A minibinder for a Rubripirellula DUF2203 domain-containing protein

The target is a DUF2203 domain-containing protein from Rubripirellula, with the sequence: MVRAINQTHDSNDGNPLQSISYTPARATKTLPLVRRIVRDLARLSASVATQKEQLRAIDALPETFNGQAYLDEVSDMRDSLAQDVNQLKSYQDELASFGVEAHEPFDGSVDFPAQLNRRPVFLCWLPDDDRVEYWHELGQTSRDRKKWDATTVGC

The starting binder is: SRVKEAIEVFEESLFPGFPEEYEAFAARLDRAEDEGSLEELLRLLLKEWRRRRRGDRSAADRARRRAR

All structures and binding outcomes described here come from computation, and none has been measured.

The first candidate makes two mutations in the starting binder, E39Q and A63P. E39, in helix 3, rests against the target's loop residue F65, while A63 lies in a binder loop with no lasting target contact. The candidate ranks higher and becomes the best design so far. Q39 keeps the F65 contact and adds hydrogen bonds to the backbone of F65 and, through its own backbone, to target Y70. An amide can donate a hydrogen bond where a carboxylate cannot, which may explain the gain, although a contribution from P63, still off the interface, cannot be excluded.

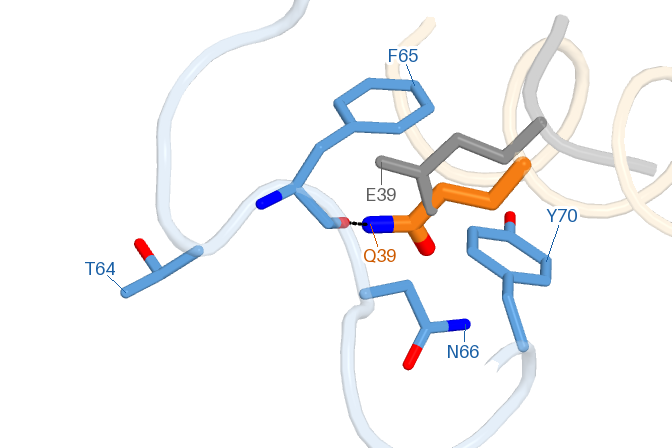
E39Q beside target T64, F65, N66 and Y70, with the old side chain in gray, the new one in orange and target residues in blue. Here and below, any dashes link polar atoms that lie close in one sampled model; the discussion ignores those that don't recur across predictions.

With both mutations carried forward, E35L replaces another helix 3 glutamate that lies against target F65. Predicted binding is weaker. L35 still meets F65, and leucine would seem to suit an aromatic neighbor, so the contacts leave the loss unexplained.

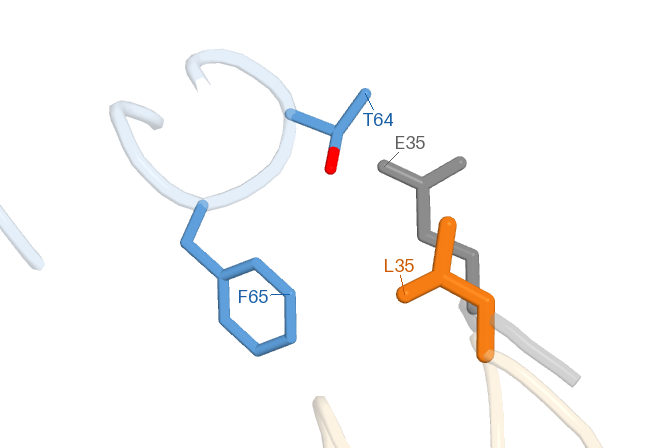
E35L with target T64 and F65.

S13A and A60G come together. Binder S13, in helix 1, touches and hydrogen-bonds to target Q54, and binder A60 is a loop residue clear of the target. The result is a large predicted loss. A13 only grazes target T50 and Q54, G60 gains no contact, and binder Q39 loses its bond to the F65 backbone. The missing serine hydroxyl is the likelier cause, though this pair cannot establish that.

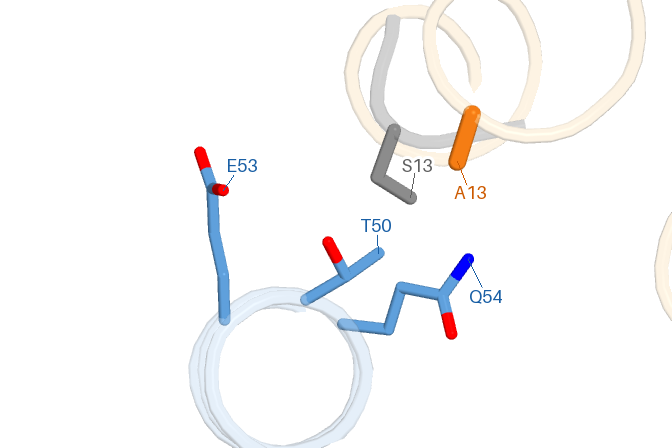
S13A with target T50, E53 and Q54.

Another candidate combines F10L with E35P. Binder F10 sits in helix 1 against target Q54 and M77, and E35 touches target F65. It ranks lower. L10 reaches target Q54, A57 and I58 but not M77, P35 hardly meets F65, and binder R50 loses a salt bridge to target E73. The smaller side chain at 10 and the helix-disrupting proline at 35 are both plausible causes.

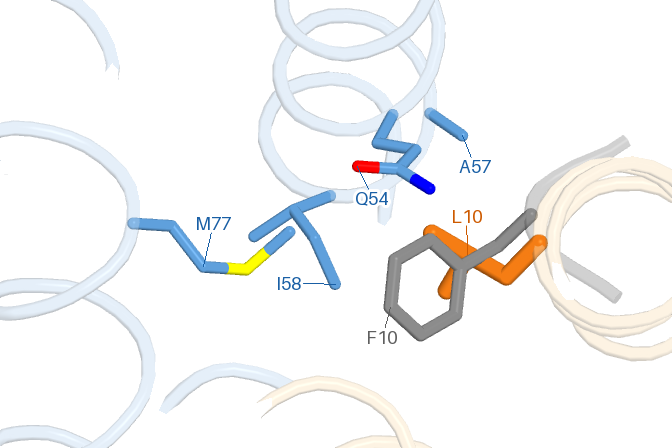
F10L with target Q54, A57, I58 and M77.

R57Y and R62Y exchange two binder arginines for tyrosines. R57, in helix 3, just brushes target Q83 and D84, and the loop residue R62 has no regular partner. The candidate is predicted to bind much worse. Y57 forms a hydrogen bond to target S47, and Y62 lightly touches target Q87 and Y91. These contacts do not account for the drop, but removing positive charge near an acidic stretch of the target may matter.

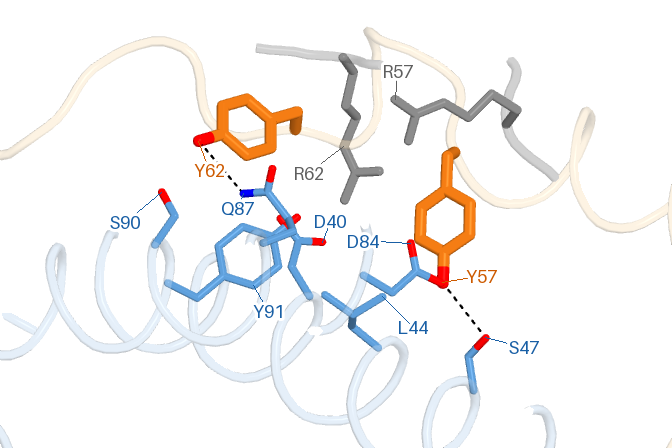
R57Y and R62Y with target D40, L44, S47, D84, Q87, S90 and Y91.

F10L is then tried alone, replacing the ring that touches target Q54 and M77. It gives a predicted loss. L10 retains only Q54, and binder Q39 loses its bond to the F65 backbone. Leucine misses M77 in both candidates that carry it, which suggests that this site needs the reach of phenylalanine as well as its nonpolar character.

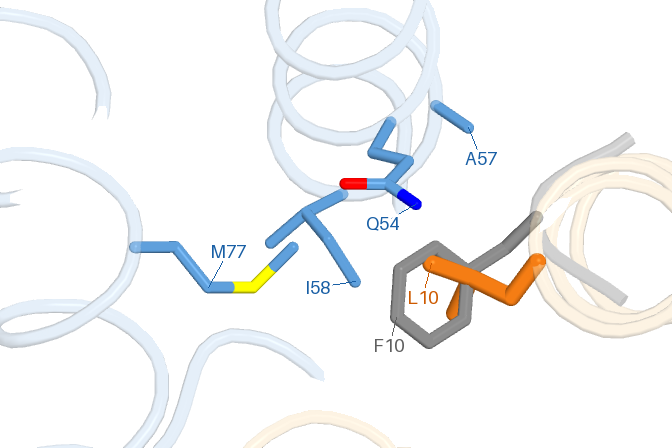
F10L with target Q54, A57, I58 and M77.

V3Y and W49F alter two different helices. Binder V3, in helix 1, contacts target P62 and F65. W49, in helix 3, hydrogen-bonds to target Q54 and lies against D76, M77 and S80. The candidate ranks lower, and the binder shifts on the target. Neither new residue holds a contact, and binder E35 and Q39 come away from F65. Phenylalanine lacks the indole NH that can bond to Q54, and tyrosine may be too bulky for the valine's place, so either could have prompted the move.

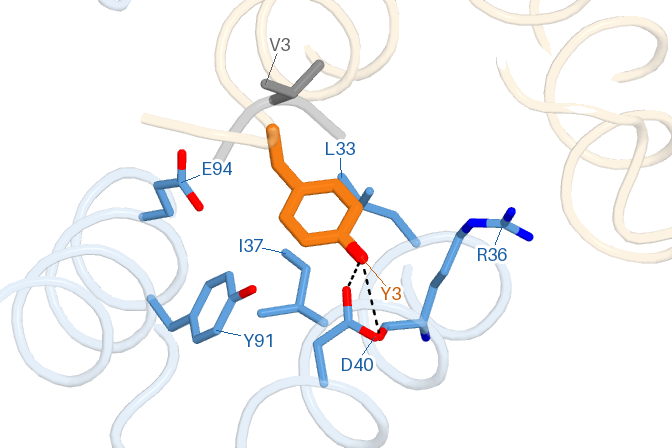
V3Y, with the old binder laid onto the new pose, near target L33, R36, I37, D40, Y91 and E94.

A26K changes a residue in binder helix 2 that has no persistent contact with the target. Predicted binding is much weaker. K26 makes no contact either, so the interface offers no explanation. A long, charged side chain here might disturb the packing of the binder's own helices.

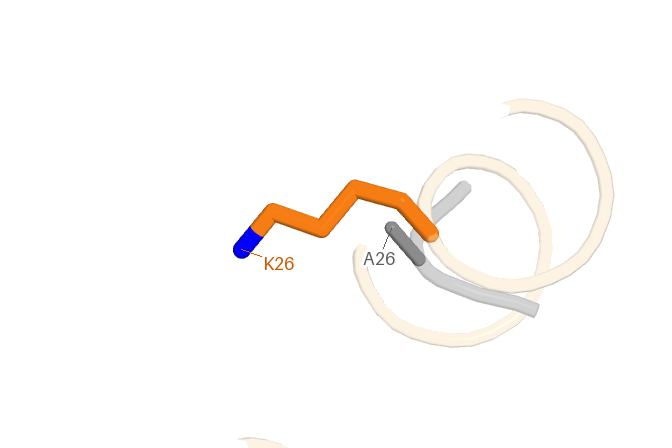
A26K, with no target residue close enough to be drawn.

I7Y is paired with R57L. Binder I7, in helix 1, touches target F65, while R57 only skims target Q83 and D84. The pair is predicted to bind worse. Neither replacement keeps a target contact. Binder Q39 loses its hydrogen bonds to target F65 and Y70 and finds the N66 backbone instead, while E35 gains a bond to target T64. Tyrosine may fit poorly beside this loop, but its effect cannot be separated from that of R57L.

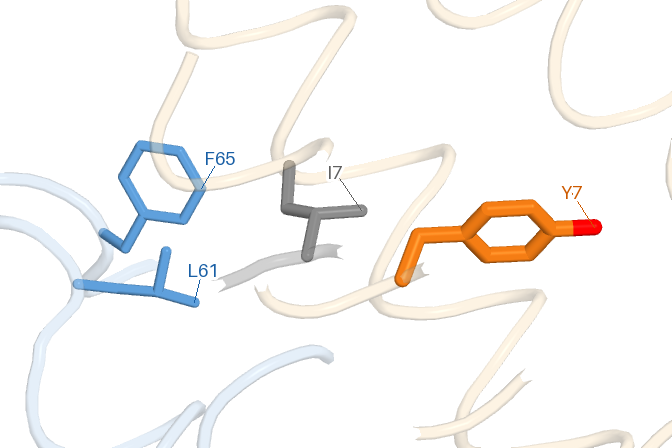
I7Y with target L61 and F65.

I7M and R50Y are made together. Binder I7 leans on target F65. R50, in helix 3, lies against target D72 and E73, hydrogen-bonds to the D72 backbone and forms salt bridges with E73 and D76. The candidate ranks far lower, and no reliable bound arrangement emerges. Taking a positive charge away from this acidic patch is the most obvious suspect, although I7M may share responsibility.

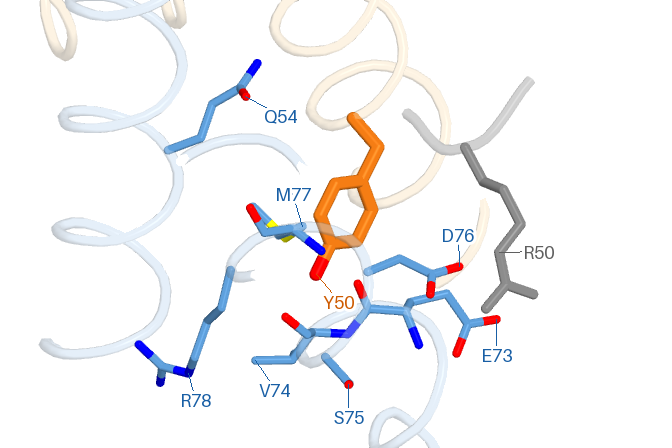
R50Y, with the variant laid onto the earlier design's pose, near target Q54, E73, V74, S75, D76, M77 and R78.

L46A comes with R66N. Binder L46, in helix 3, nestles against target Y70 and E73, whereas R66 is a loop residue with no consistent target contact. The predicted loss is large, and again the binder cannot be placed with confidence. Alanine probably leaves a gap in the middle of the interface, though neither mutation is tested alone.

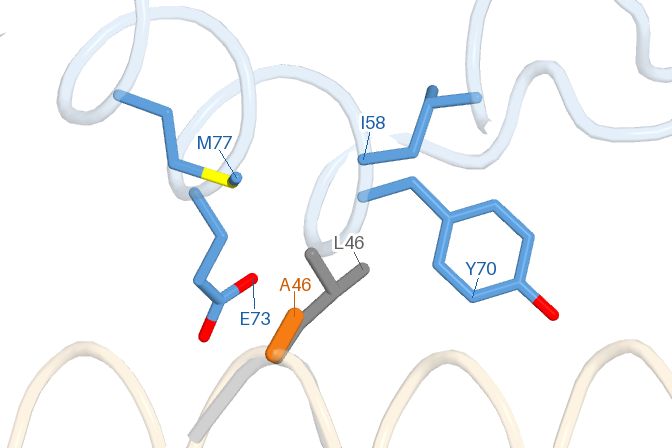
L46A with target I58, Y70, E73 and M77.

R43V shortens a helix 3 side chain that lies against target Y70. Predicted binding is stronger, and this becomes the best design so far. V43 touches both target A69 and Y70. Elsewhere, binder V9 gains a backbone hydrogen bond to target Q54 and E35 bonds to target T64, while Q39 gives up its bond to the F65 backbone. A compact nonpolar group probably suits the A69 methyl and Y70 ring better than a flexible, charged one.

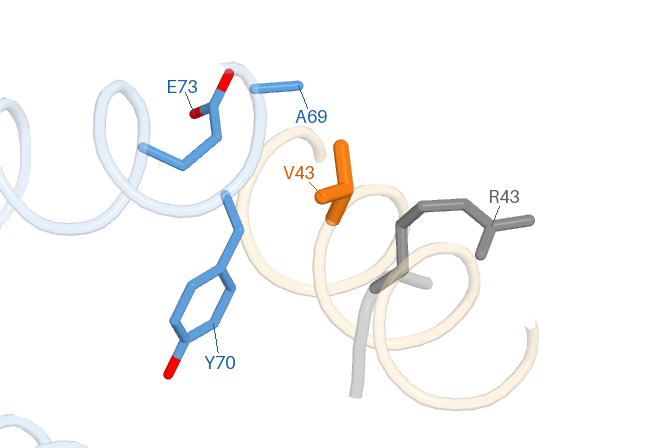
R43V with target A69, Y70 and E73.

On the design that now includes V43, K47Y replaces a helix 3 lysine that touches target E73. It ranks much lower. Y47 scarcely reaches E73, and binder W49 trades contact with target S80 for closer packing against Q54. The likely problem is that a neutral ring cannot complement the glutamate's charge as lysine can.

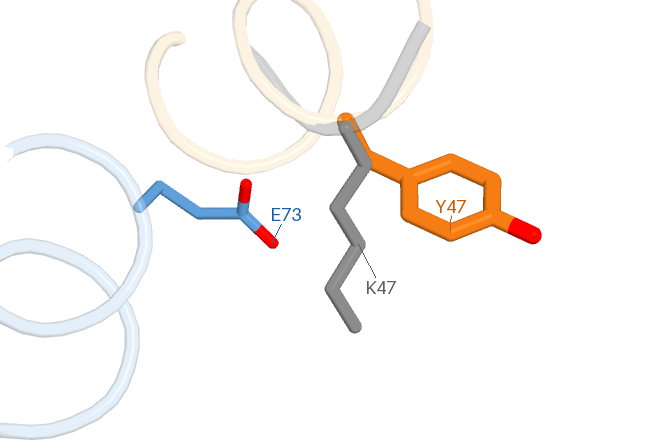
K47Y with target E73.

L38M and K47R both fall in binder helix 3, where L38 contacts target F65 and K47 contacts target E73. They bring a predicted gain and are kept in the best design so far. M38 stays against F65, R47 adds a salt bridge to E73, and binder V3 picks up target L61. The salt bridge is an attractive explanation, consistent with the poor showing of tyrosine at 47, but the flexible methionine may also help.

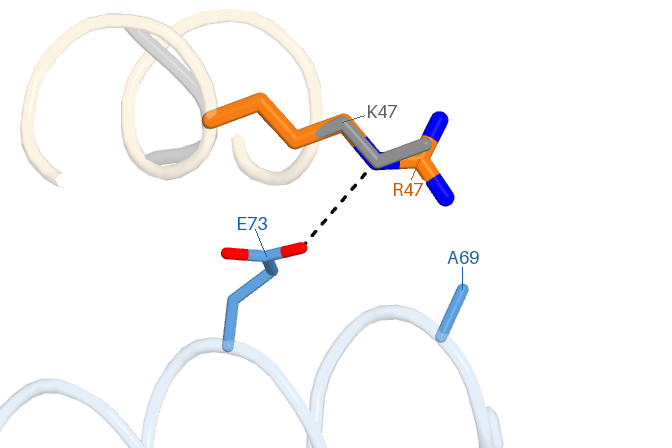
K47R with target A69 and E73.

S13A is tested alone on this updated design, where binder S13 hydrogen-bonds to target Q54. The candidate is predicted to bind far worse. A13 makes only glancing contact with Q54, and binder R57 no longer rests on target Q83. Since the mutation removes just a hydroxyl, the bond to Q54 appears important, and its loss could also account for the earlier result with A60G.

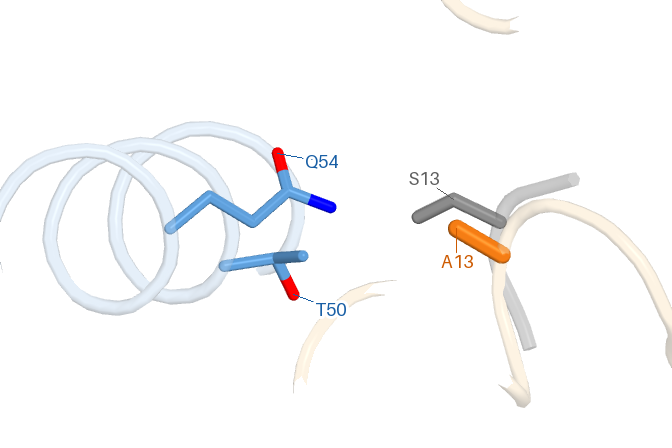
S13A with target T50 and Q54.

Q39M and R57F replace two polar binder residues. By now Q39 touches target F65 and hydrogen-bonds to the backbone of N66 and G67. R57 hydrogen-bonds to target S80 and Q83 and forms a salt bridge with D84. Predicted binding is much weaker. M39 lies against F65 and Y70 without the hydrogen bonds, and F57 holds no contact. Binder E35 also loses target T64, and M38 loses F65. Extra nonpolar surface seems a poor substitute for the polar links, though the two mutations cannot be judged separately.

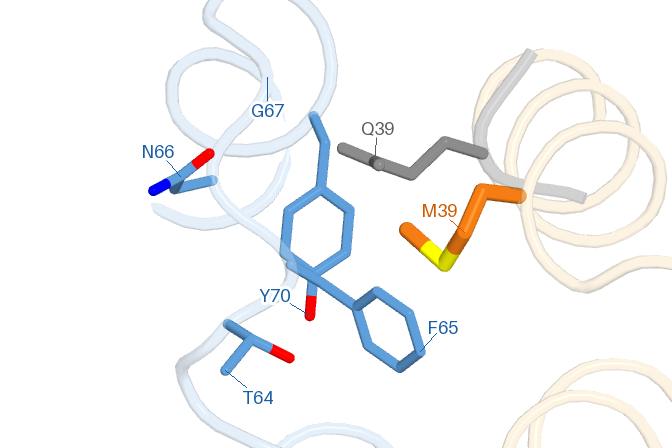
Q39M with target T64, F65, N66, G67 and Y70.

V9P is combined with R57K. Binder V9, in helix 1, touches target E53 and Q54 and bonds to Q54 through its backbone, while R57 engages target S80, Q83 and D84. The ranking is about unchanged, and the mutations are not kept. P9 preserves the valine's contacts and adds target A57, but K57 has no stable partner. Unless the proline compensates, the specific bonds of R57 appear dispensable. Lysine keeps the positive charge, which may be why it is tolerated.

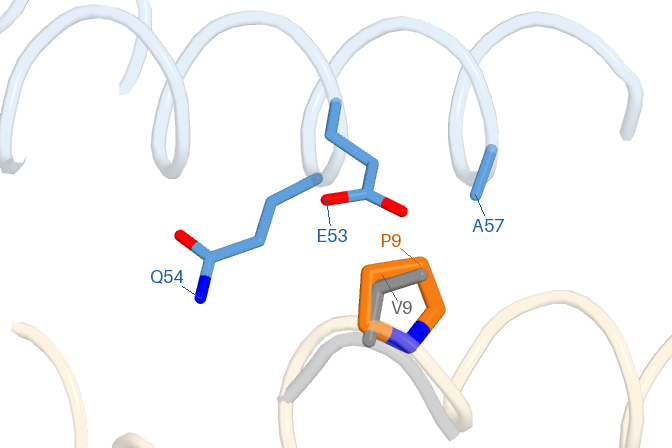
V9P with target E53, Q54 and A57.

E35L returns in a setting where binder E35 hydrogen-bonds to target T64 as well as touching F65. Predicted binding stays about the same, and E35 is retained. L35 lies against both T64 and F65, perhaps making up for the lost bond. The same mutation ranked lower earlier, so its effect seems to depend on the surrounding design.

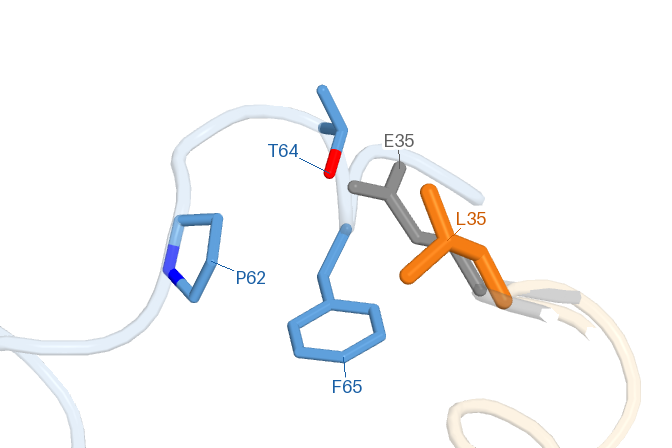
E35L with target P62, T64 and F65.

The best design overall carries L38M, E39Q, R43V, K47R and A63P. It ranks far higher than the start and has a confidently predicted interface. Its sequence is: SRVKEAIEVFEESLFPGFPEEYEAFAARLDRAEDEGSMQELLVLLLREWRRRRRGDRSAADRPRRRAR

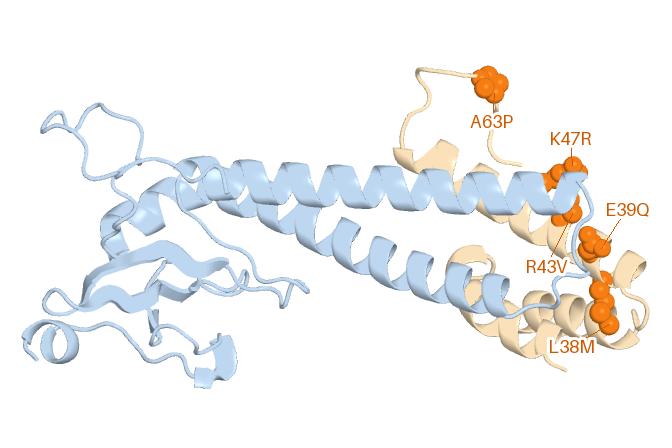
The final complex, with the target in pale blue, the binder in pale orange and side chains that differ from the start as orange spheres.

Around target Q54 and M77, the predictions favor a small hydrogen-bonding residue at binder position 13 and a large aromatic one at 10. Single mutations support both S13 and F10. W49 also spans Q54 and M77, although it was changed only as part of a pair. Against target A69 and Y70, the preference is for a compact nonpolar residue at 43, with leucine at 46 apparently filling the space toward M77.

At the target's F65 loop, the favored design surrounds the ring with binder V3, M38 and L42 and offers the loop backbone an amide at 39. At target E73 and D76, the predictions favor positive side chains, with arginine at binder positions 47 and 50. Positive charge may also be useful at 57, while leucine at 35 offers no advantage.

The predictions argue against removing the hydroxyl at 13, shrinking the ring at 10, putting tyrosine at 47 or placing lysine at 26, even though that position is off the interface. On the weaker evidence of paired mutations, they also discourage tyrosine at 3, 7 or 50, alanine at 46 and neutral, bulky residues at 57.